Q: What surface does this nanobody cover on its target, an NADPH-dependent FMN reductase from Bacillales?

Target: MTDILLISGSPSAFSRSDIVLSYIGMLLEESGRSFDIVSVRDFPAEVLAQGLFQHQSISEFSKKVAEAEKIVIASPVYKASYTGVLKALLDLLPQEAFLDKPLLPVAVGGTVFHLLSIEYSFKPLFSSLGCTSILKGVYAVDSQIHKVDGITDSALAERISGEVNKLLSV

Starting nanobody: DVQLVESGGGLVQPGGSLRLSCAASESIKGILLLAWYRQGPGEQRELVAVINYKDVTEYADSVKGRFTISRDNAKNMVYLLMSNLRPEDTAVYYCNRQVNGPWGQGTQVTVSS

A model of the two together, with the target as the first chain:
Amino acid sequence: MTDILLISGSPSAFSRSDIVLSYIGMLLEESGRSFDIVSVRDFPAEVLAQGLFQHQSISEFSKKVAEAEKIVIASPVYKASYTGVLKALLDLLPQEAFLDKPLLPVAVGGTVFHLLSIEYSFKPLFSSLGCTSILKGVYAVDSQIHKVDGITDSALAERISGEVNKLLSV
Amino acid sequence: DVQLVESGGGLVQPGGSLRLSCAASESIKGILLLAWYRQGPGEQRELVAVINYKDVTEYADSVKGRFTISRDNAKNMVYLLMSNLRPEDTAVYYCNRQVNGPWGQGTQVTVSS
């Protein structure tokens, strides 16, 4: 049984949203919590593009979701929303895949004008998968995350820590 | 906190090879991203190579095809194999987990004819 499953919605292997996920992984390690990691990049492109529900990679992903007690999902903001490739992956999960699993959404965008993407895009998607315990989440702007120095904004680091602590206490 | 210690630098002729090592004080198995960086004299630190938890890699254009990043979770090591070295590769090389944190002392690579 995996305690927490981290899901990366980034089509790029080295995105700022992955830096936030890596930071969350560090916080989970410091709290003595186990976790596993899945990325949209772990799946063959044809599986996602053709919706191959019965492919072995999807069976394995569904099992990891089922075994996780808590979920963290991070995505860059594309067109005021999560990435299309994240949607393509989550479309292949069974109904109610997130039932009874507290979930922390993380969004990283280029502008503060998309900060409502969590409320108006991310959370409706997760609710459709049965999630009833969706945390407020973290919206970060690209400038708060440096590709060399990491998370350079202390207010952002505190918001991430606060949300992770809430996730761990539910 | 995971401490990362770089080693393996040295003086090498153009066209030569070196393997840099990064020893972690704790398990790296669950670390999402590990990276090598370099900083030349008077230059800003730049990302050279990144490896994720599934061994997917990405490289700076200036080193693509010549450098290979790898990780060994059993030994808690990250490596950078540098081939066909050029004078412009001269720098102090650092490894880090691409999130934040203190930088180590690095390891000096000098490529000189």
């Amino acid at each position: 049984m995996t305690d927490i499953l981290l899901i990366s919605g980034s089509p790029s292997a080295f995105s700022r949203s992955d830096i936030v996920l890596s930071y969350i992984g560090m916080l989970l390690e410091e709290s003595g919590r186990s976790f596993d990691i899945v990325s949209v990049r772990d799946f063959p492109a044809e599986v996602l593009a053709q919706g191959l529900f019965q492919h072995q990679s999807i069976s394995e992903f569904s099992k990891k979701v089922a075994e996780a007690e808590k979920i963290v999902i991070a995505s860059p903001v594309y067109k005021a929303s999560y990435t299309g490739v994240l949607k393509a992956l989550l479309d292949l999960l069974p109904q109610e895949a997130f039932l009874d699993k507290p979930l922390l959404p993380v969004a990283v965008g280029g502008t503060v004008f998309h900060l409502l993407s969590i409320e108006y895009s991310f959370k409706p998607l997760f609710s459709s998968l049965g999630c009833t315990s969706i945390l407020k989440g973290v919206y970060a702007v690209d400038s708060q995350i440096h590709k060399v120095d990491g998370i350079t904004d202390s207010a952002l680091a505190e918001r991430i820590s606060g949300e992770v602590n809430k996730l761990l206490s539910v | 906190d995971v401490q990362l210690v770089e080693s393996g630098g040295g003086l090498v002729q153009p066209g030569g090879s070196l393997r840099l090592s990064c020893a972690a004080s704790e398990s790296i198995k669950g670390i999402l991203l590990l990276a090598w960086y370099r900083q030349g004299p008077g230059e800003q630190r730049e990302l050279v190579a990144v490896i994720n938890y599934k061994d997917v890699t990405e490289y700076a254009d200036s080193v693509k095809g010549r450098f290979t990043i790898s990780r060994d979770n059993a030994k808690n090591m990250v490596y950078l194999l540098m081939s066909n070295l050029r004078p412009e590769d001269t720098a102090v090389y650092y490894c880090n987990r691409q999130v934040n944190g203190p930088w180590g002392q690095g390891t000096q690579v000098t490529v000189s004819s």

A: It covers a helix running from target D18 to E30, the strand around I37, and loops bearing F14 and V148. Numbering is sequential along each chain, with no antibody scheme. The structures are generated by a model, and all effects on binding are predicted from them, not measured.

Q: What does N52F do in the binder's CDR2?

A: N52 only grazes target F14. The substitution is predicted to be harmless, but brings no gain and is not kept. The ring meets target D18 while other contacts come and go, perhaps cancelling out.

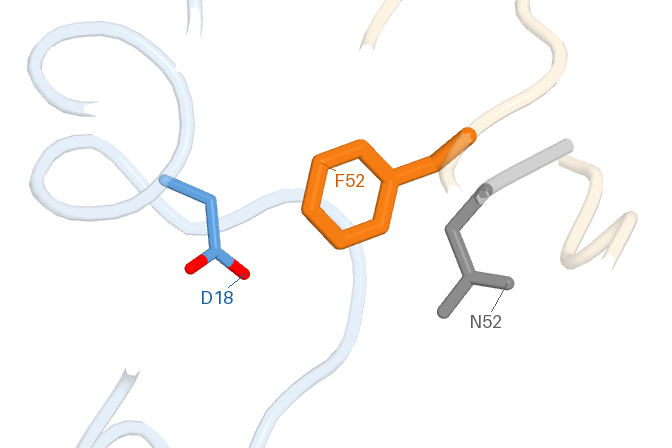
N52F beside target D18, with the old side chain gray, the new one orange and the target blue. Here and below, any dashes link polar atoms that lie close in one sampled model; only those that persist from model to model count as bonds in the text.

Q: And E58G?

A: Binder E58 rests against target F14. The modelled interaction holds steady, so the start remains the running best. Glycine hardly reaches F14, suggesting that this contact is dispensable.

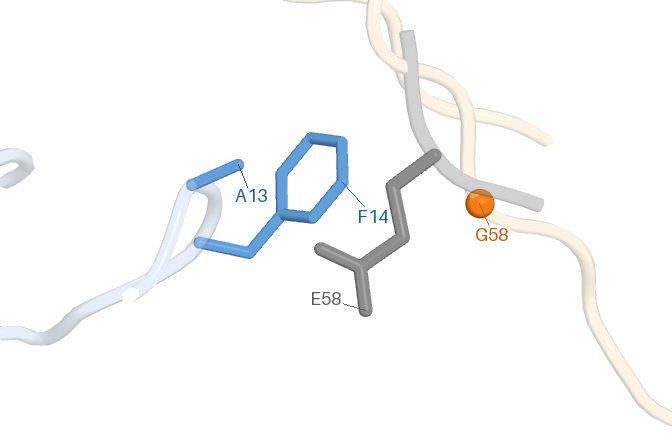
E58G with target A13 and F14.

Q: What about Y53R?

A: Binder Y53 lies against target I37 and hydrogen-bonds to D42 and the backbone of I37 and S39. The variant is predicted to bind worse. No reliable pose emerges, so the loss of those bonds is only a plausible cause.

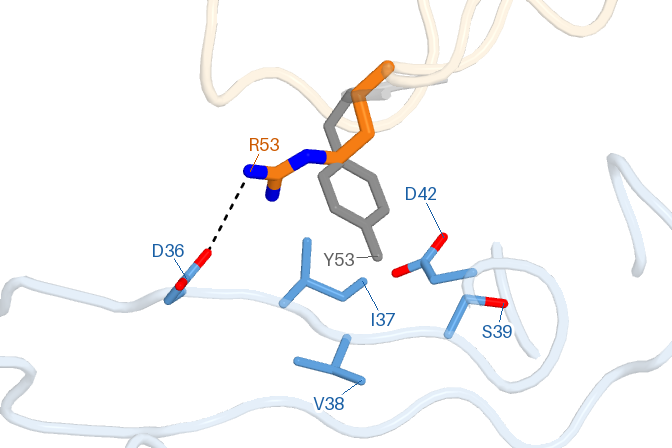
Y53R with target I37, S39 and D42.

Q: How does N52W fare?

A: Replacing this asparagine, at the fringe of target F14, leaves predicted binding about the same. Tryptophan reaches target D18 and I37, but aromatic bulk here seems to add little.

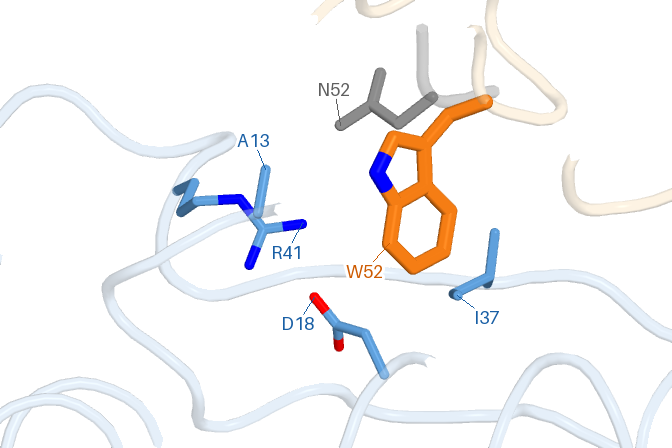
N52W with target D18 and I37.

Q: And V56Q together with E58R?

A: Binder V56 brushes target A13, F14 and R41, while E58 leans on F14. The pair is predicted to be harmless, though not helpful. Both new residues contact F14, but the arginine sits near target K147, where repulsion may offset any gain.

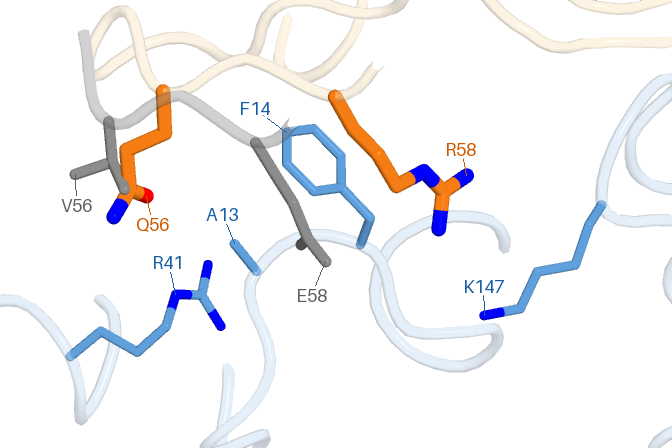
V56Q and E58R with target F14, R41 and K147.

Q: What happens with L32K plus V99W?

A: L32 in CDR1 nestles against target L21, S22 and I37, and V99 in CDR3 against S22 and Y23. The modelled interaction gets far weaker, with no dependable pose. A buried charge or an oversized ring could be responsible; this round cannot separate them.

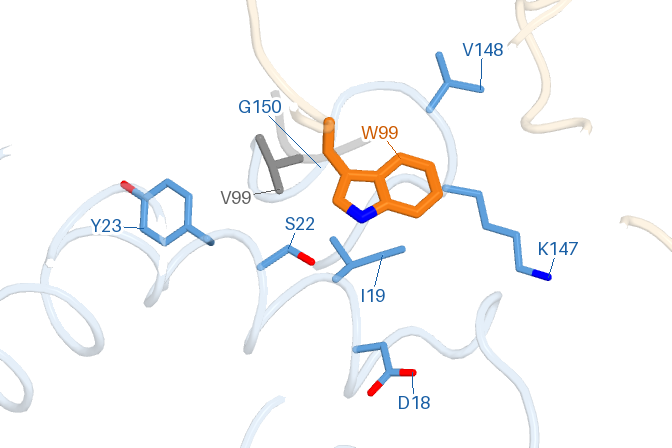
V99W with target I19, S22 and Y23.

Q: What about G101A, in CDR3?

A: G101 has no stable contact with the target. The substitution is predicted to be helpful and enters the running best. Alanine makes no stable contact either, but binder V99 now reaches target M26, and binder N52 meets target F14. It may act indirectly, by stiffening the loop.

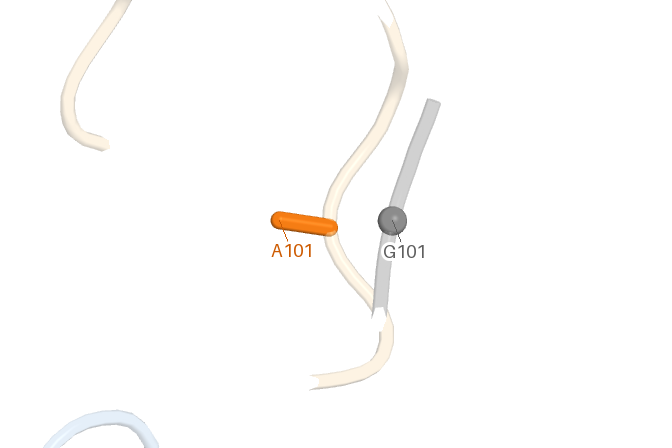
G101A, with no target residue near enough to draw.

Q: And Y53F on that background?

A: The tyrosine touches target I37 and hydrogen-bonds to D42 and the S39 backbone. With phenylalanine, the modelled interaction gets weaker. The ring contacts target I37 and V38 but lacks the bonding hydroxyl, and several binder residues lose target F14; either could matter.

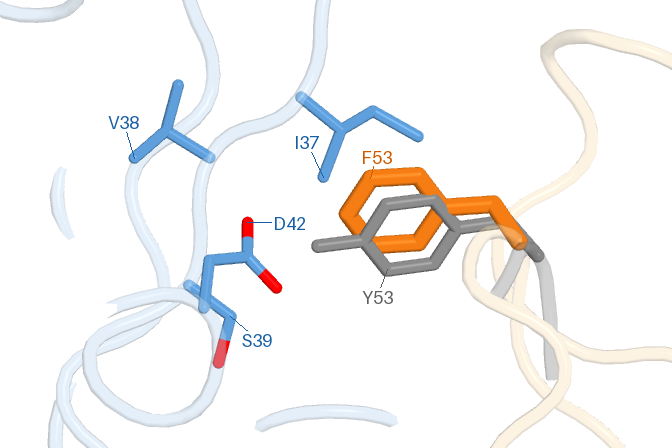
Y53F with target I37, V38, S39 and D42.

Q: What does G30N do in CDR1?

A: G30 skims target F35 and I37. This design is predicted to bind better and becomes the running best. Asparagine lies against F35 and hydrogen-bonds to its backbone, probably anchoring the loop to the strand.

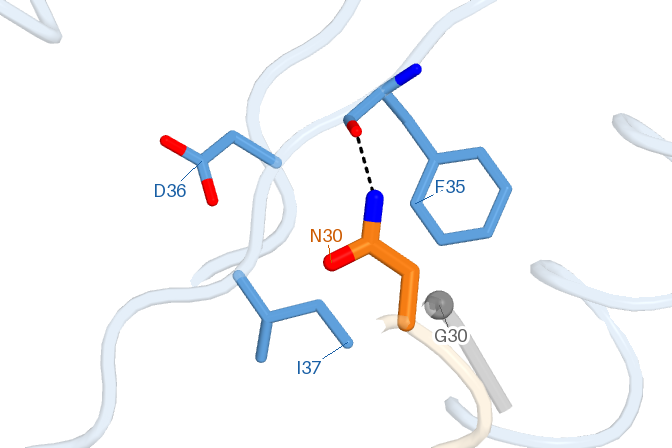
G30N with target F35, D36 and I37.

Q: How about V99I?

A: Binder V99 sits against target S22, Y23 and M26. The substitution is predicted to be harmful. Isoleucine keeps those partners, but binder F14-facing residues L33 and V56 lose that target ring, and binder R97 loses target M26. The extra bulk may nudge the nanobody out of place.

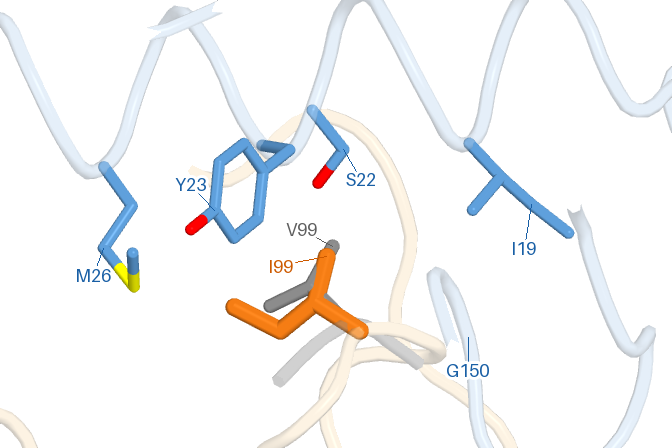
V99I with target S22, Y23 and M26.

Q: And V56D?

A: Binder V56 now contacts target A13 and F14. Predicted binding hardly moves, so valine stays. Aspartate keeps both contacts and adds a salt bridge to target R41, which may only repay the cost of shedding water.

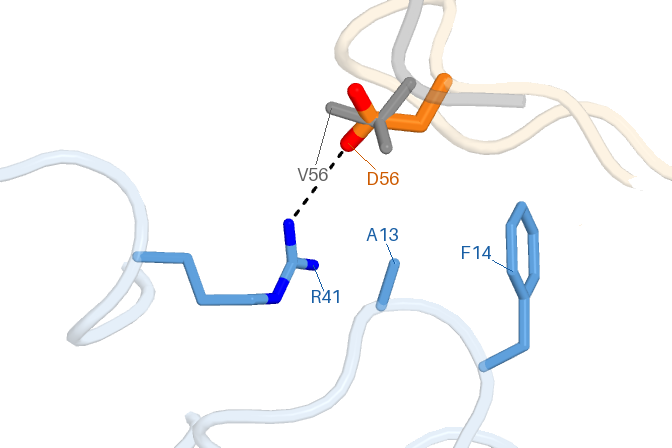
V56D with target A13, F14 and R41.

Q: What comes of N30Y?

A: Binder N30 touches target F35 and bonds to its backbone. The tyrosine variant is predicted to bind worse. Its ring spreads over target F35, D36 and I37 without that hydrogen bond, which appears to be worth more than broader contact.

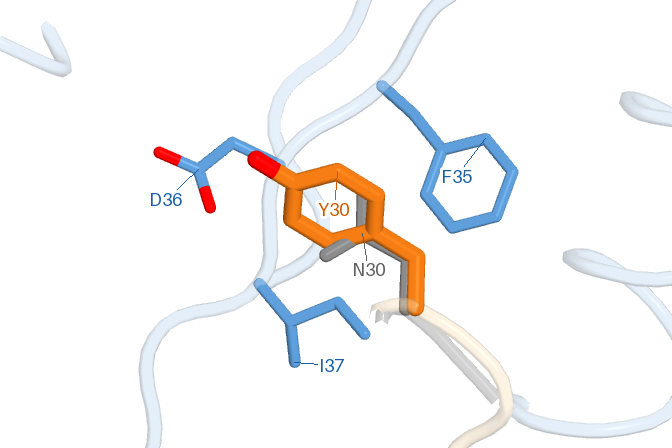
N30Y with target F35, D36 and I37.

Q: What about L32I with L33F?

A: Binder L32 currently meets target D18, S22 and I37, while binder L33 meets F14, D18 and I19. The modelled interaction gets stronger, and both substitutions join the running best. Isoleucine trades target D18 for L21, and phenylalanine adds target A13. Better hydrophobic fit may outweigh binder Y53 losing its hydrogen bonds, though neither substitution can take sole credit.

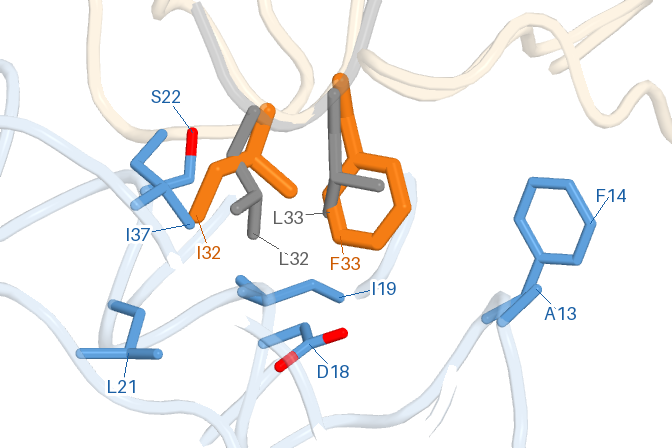
L32I and L33F with target A13, F14, I19, L21 and I37.

Q: And I31T with N100T?

A: Binder I31 grazes target E29, and binder N100 rests on target Y23. Together they are predicted to be very harmful to replace this way. The threonines make the same contacts, leaving the drop unexplained.

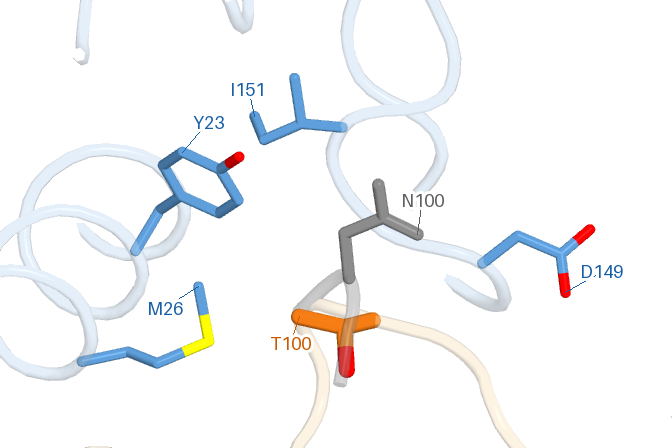
N100T with target Y23 and M26.

Q: What does F33S do?

A: Binder F33 covers target A13, F14, D18 and I19. The modelled interaction gets much weaker. Serine merely brushes target F14 and S22, probably leaving a gap where the ring buried hydrophobic surface.

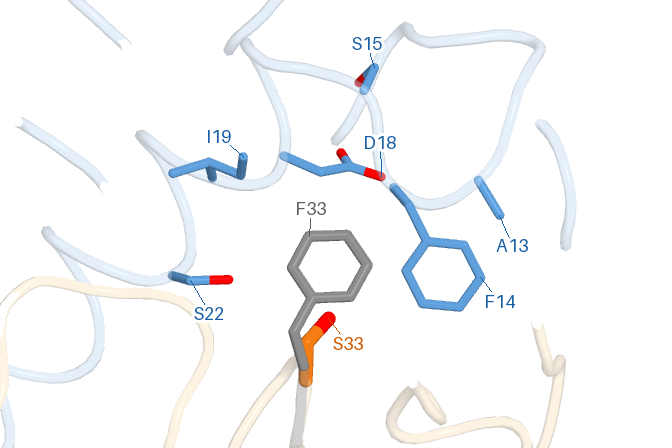
F33S with target A13, F14, D18, I19 and S22.

Q: How does E58V fare?

A: Binder E58 still leans on target F14. With valine, the design is predicted to bind worse. The contact persists, and glycine is tolerated in an earlier round, so the contacts offer no explanation.

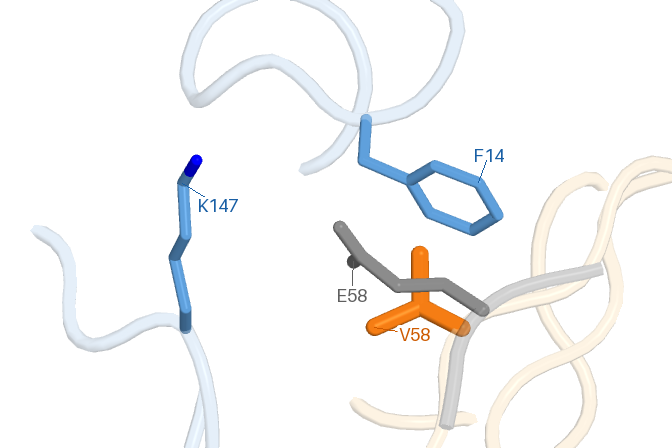
E58V with target F14 and K147.

Q: And I32V with N100K?

A: Binder I32 touches target L21, S22 and I37, and binder N100 touches target Y23. This variant is predicted to bind far worse. Valine retains only S22, while lysine leaves Y23 and scarcely reaches target M26. Either loss could be to blame.

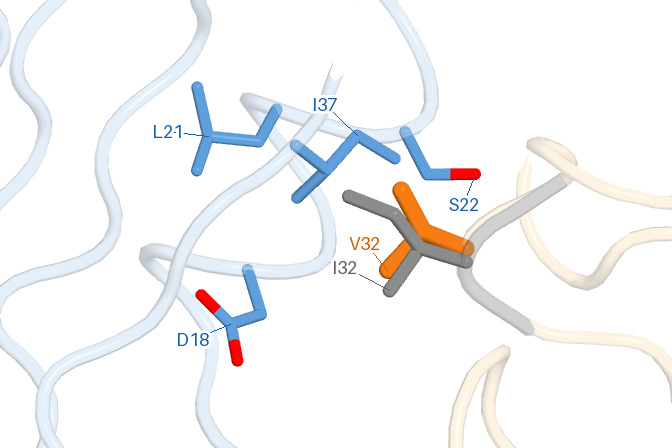
I32V with target L21, S22 and I37.

Q: What about T57L?

A: Binder T57 is only just within reach of target F14. The substitution is predicted to be harmless, and the running best stands. Leucine is equally peripheral, which probably explains the indifference.

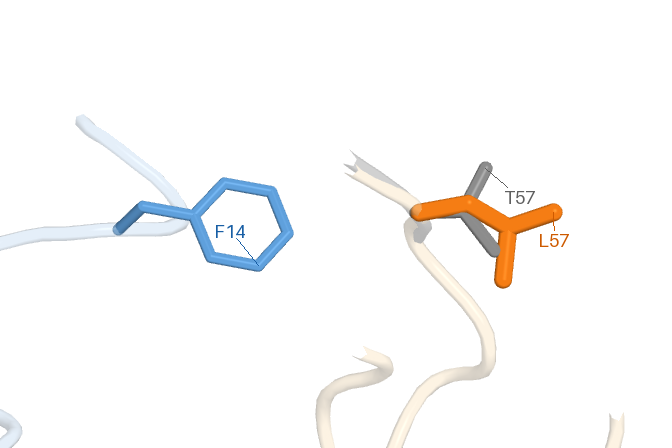
T57L with target F14.

Q: Which design comes out best overall?

A: The one carrying G30N, L32I, L33F and G101A. It is predicted to bind far better than the start, with a confidently modelled interface.

Its sequence: DVQLVESGGGLVQPGGSLRLSCAASESIKNIIFLAWYRQGPGEQRELVAVINYKDVTEYADSVKGRFTISRDNAKNMVYLLMSNLRPEDTAVYYCNRQVNAPWGQGTQVTVSS

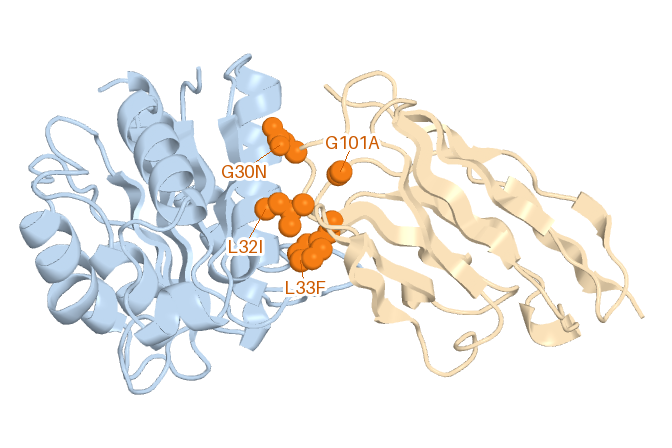
The final complex, with the target pale blue, the binder pale orange and the changed side chains as orange spheres.

Q: So what does this target want from a binder?

A: The predictions favor closely fitted hydrophobic side chains along the target's helix and neighboring loop: binder I32 against L21 and S22, binder F33 over F14 and I19, and binder V99 against Y23 and M26. Along the target's strand, they favor a backbone hydrogen bond from binder N30, and tyrosine at binder position 53. Alanine is preferred to glycine at 101, and binder I31 and N100 are best retained, although the evidence for those two comes only from paired substitutions.

They disfavor serine at binder position 33, extra bulk at 99, tyrosine at 30, arginine or phenylalanine at 53, and valine at 58. Lysine and valine at 32 are suspect, again only from pairs. Aromatic rings at 52 and a salt bridge from 56 bring no predicted gain, so an added contact is not enough by itself.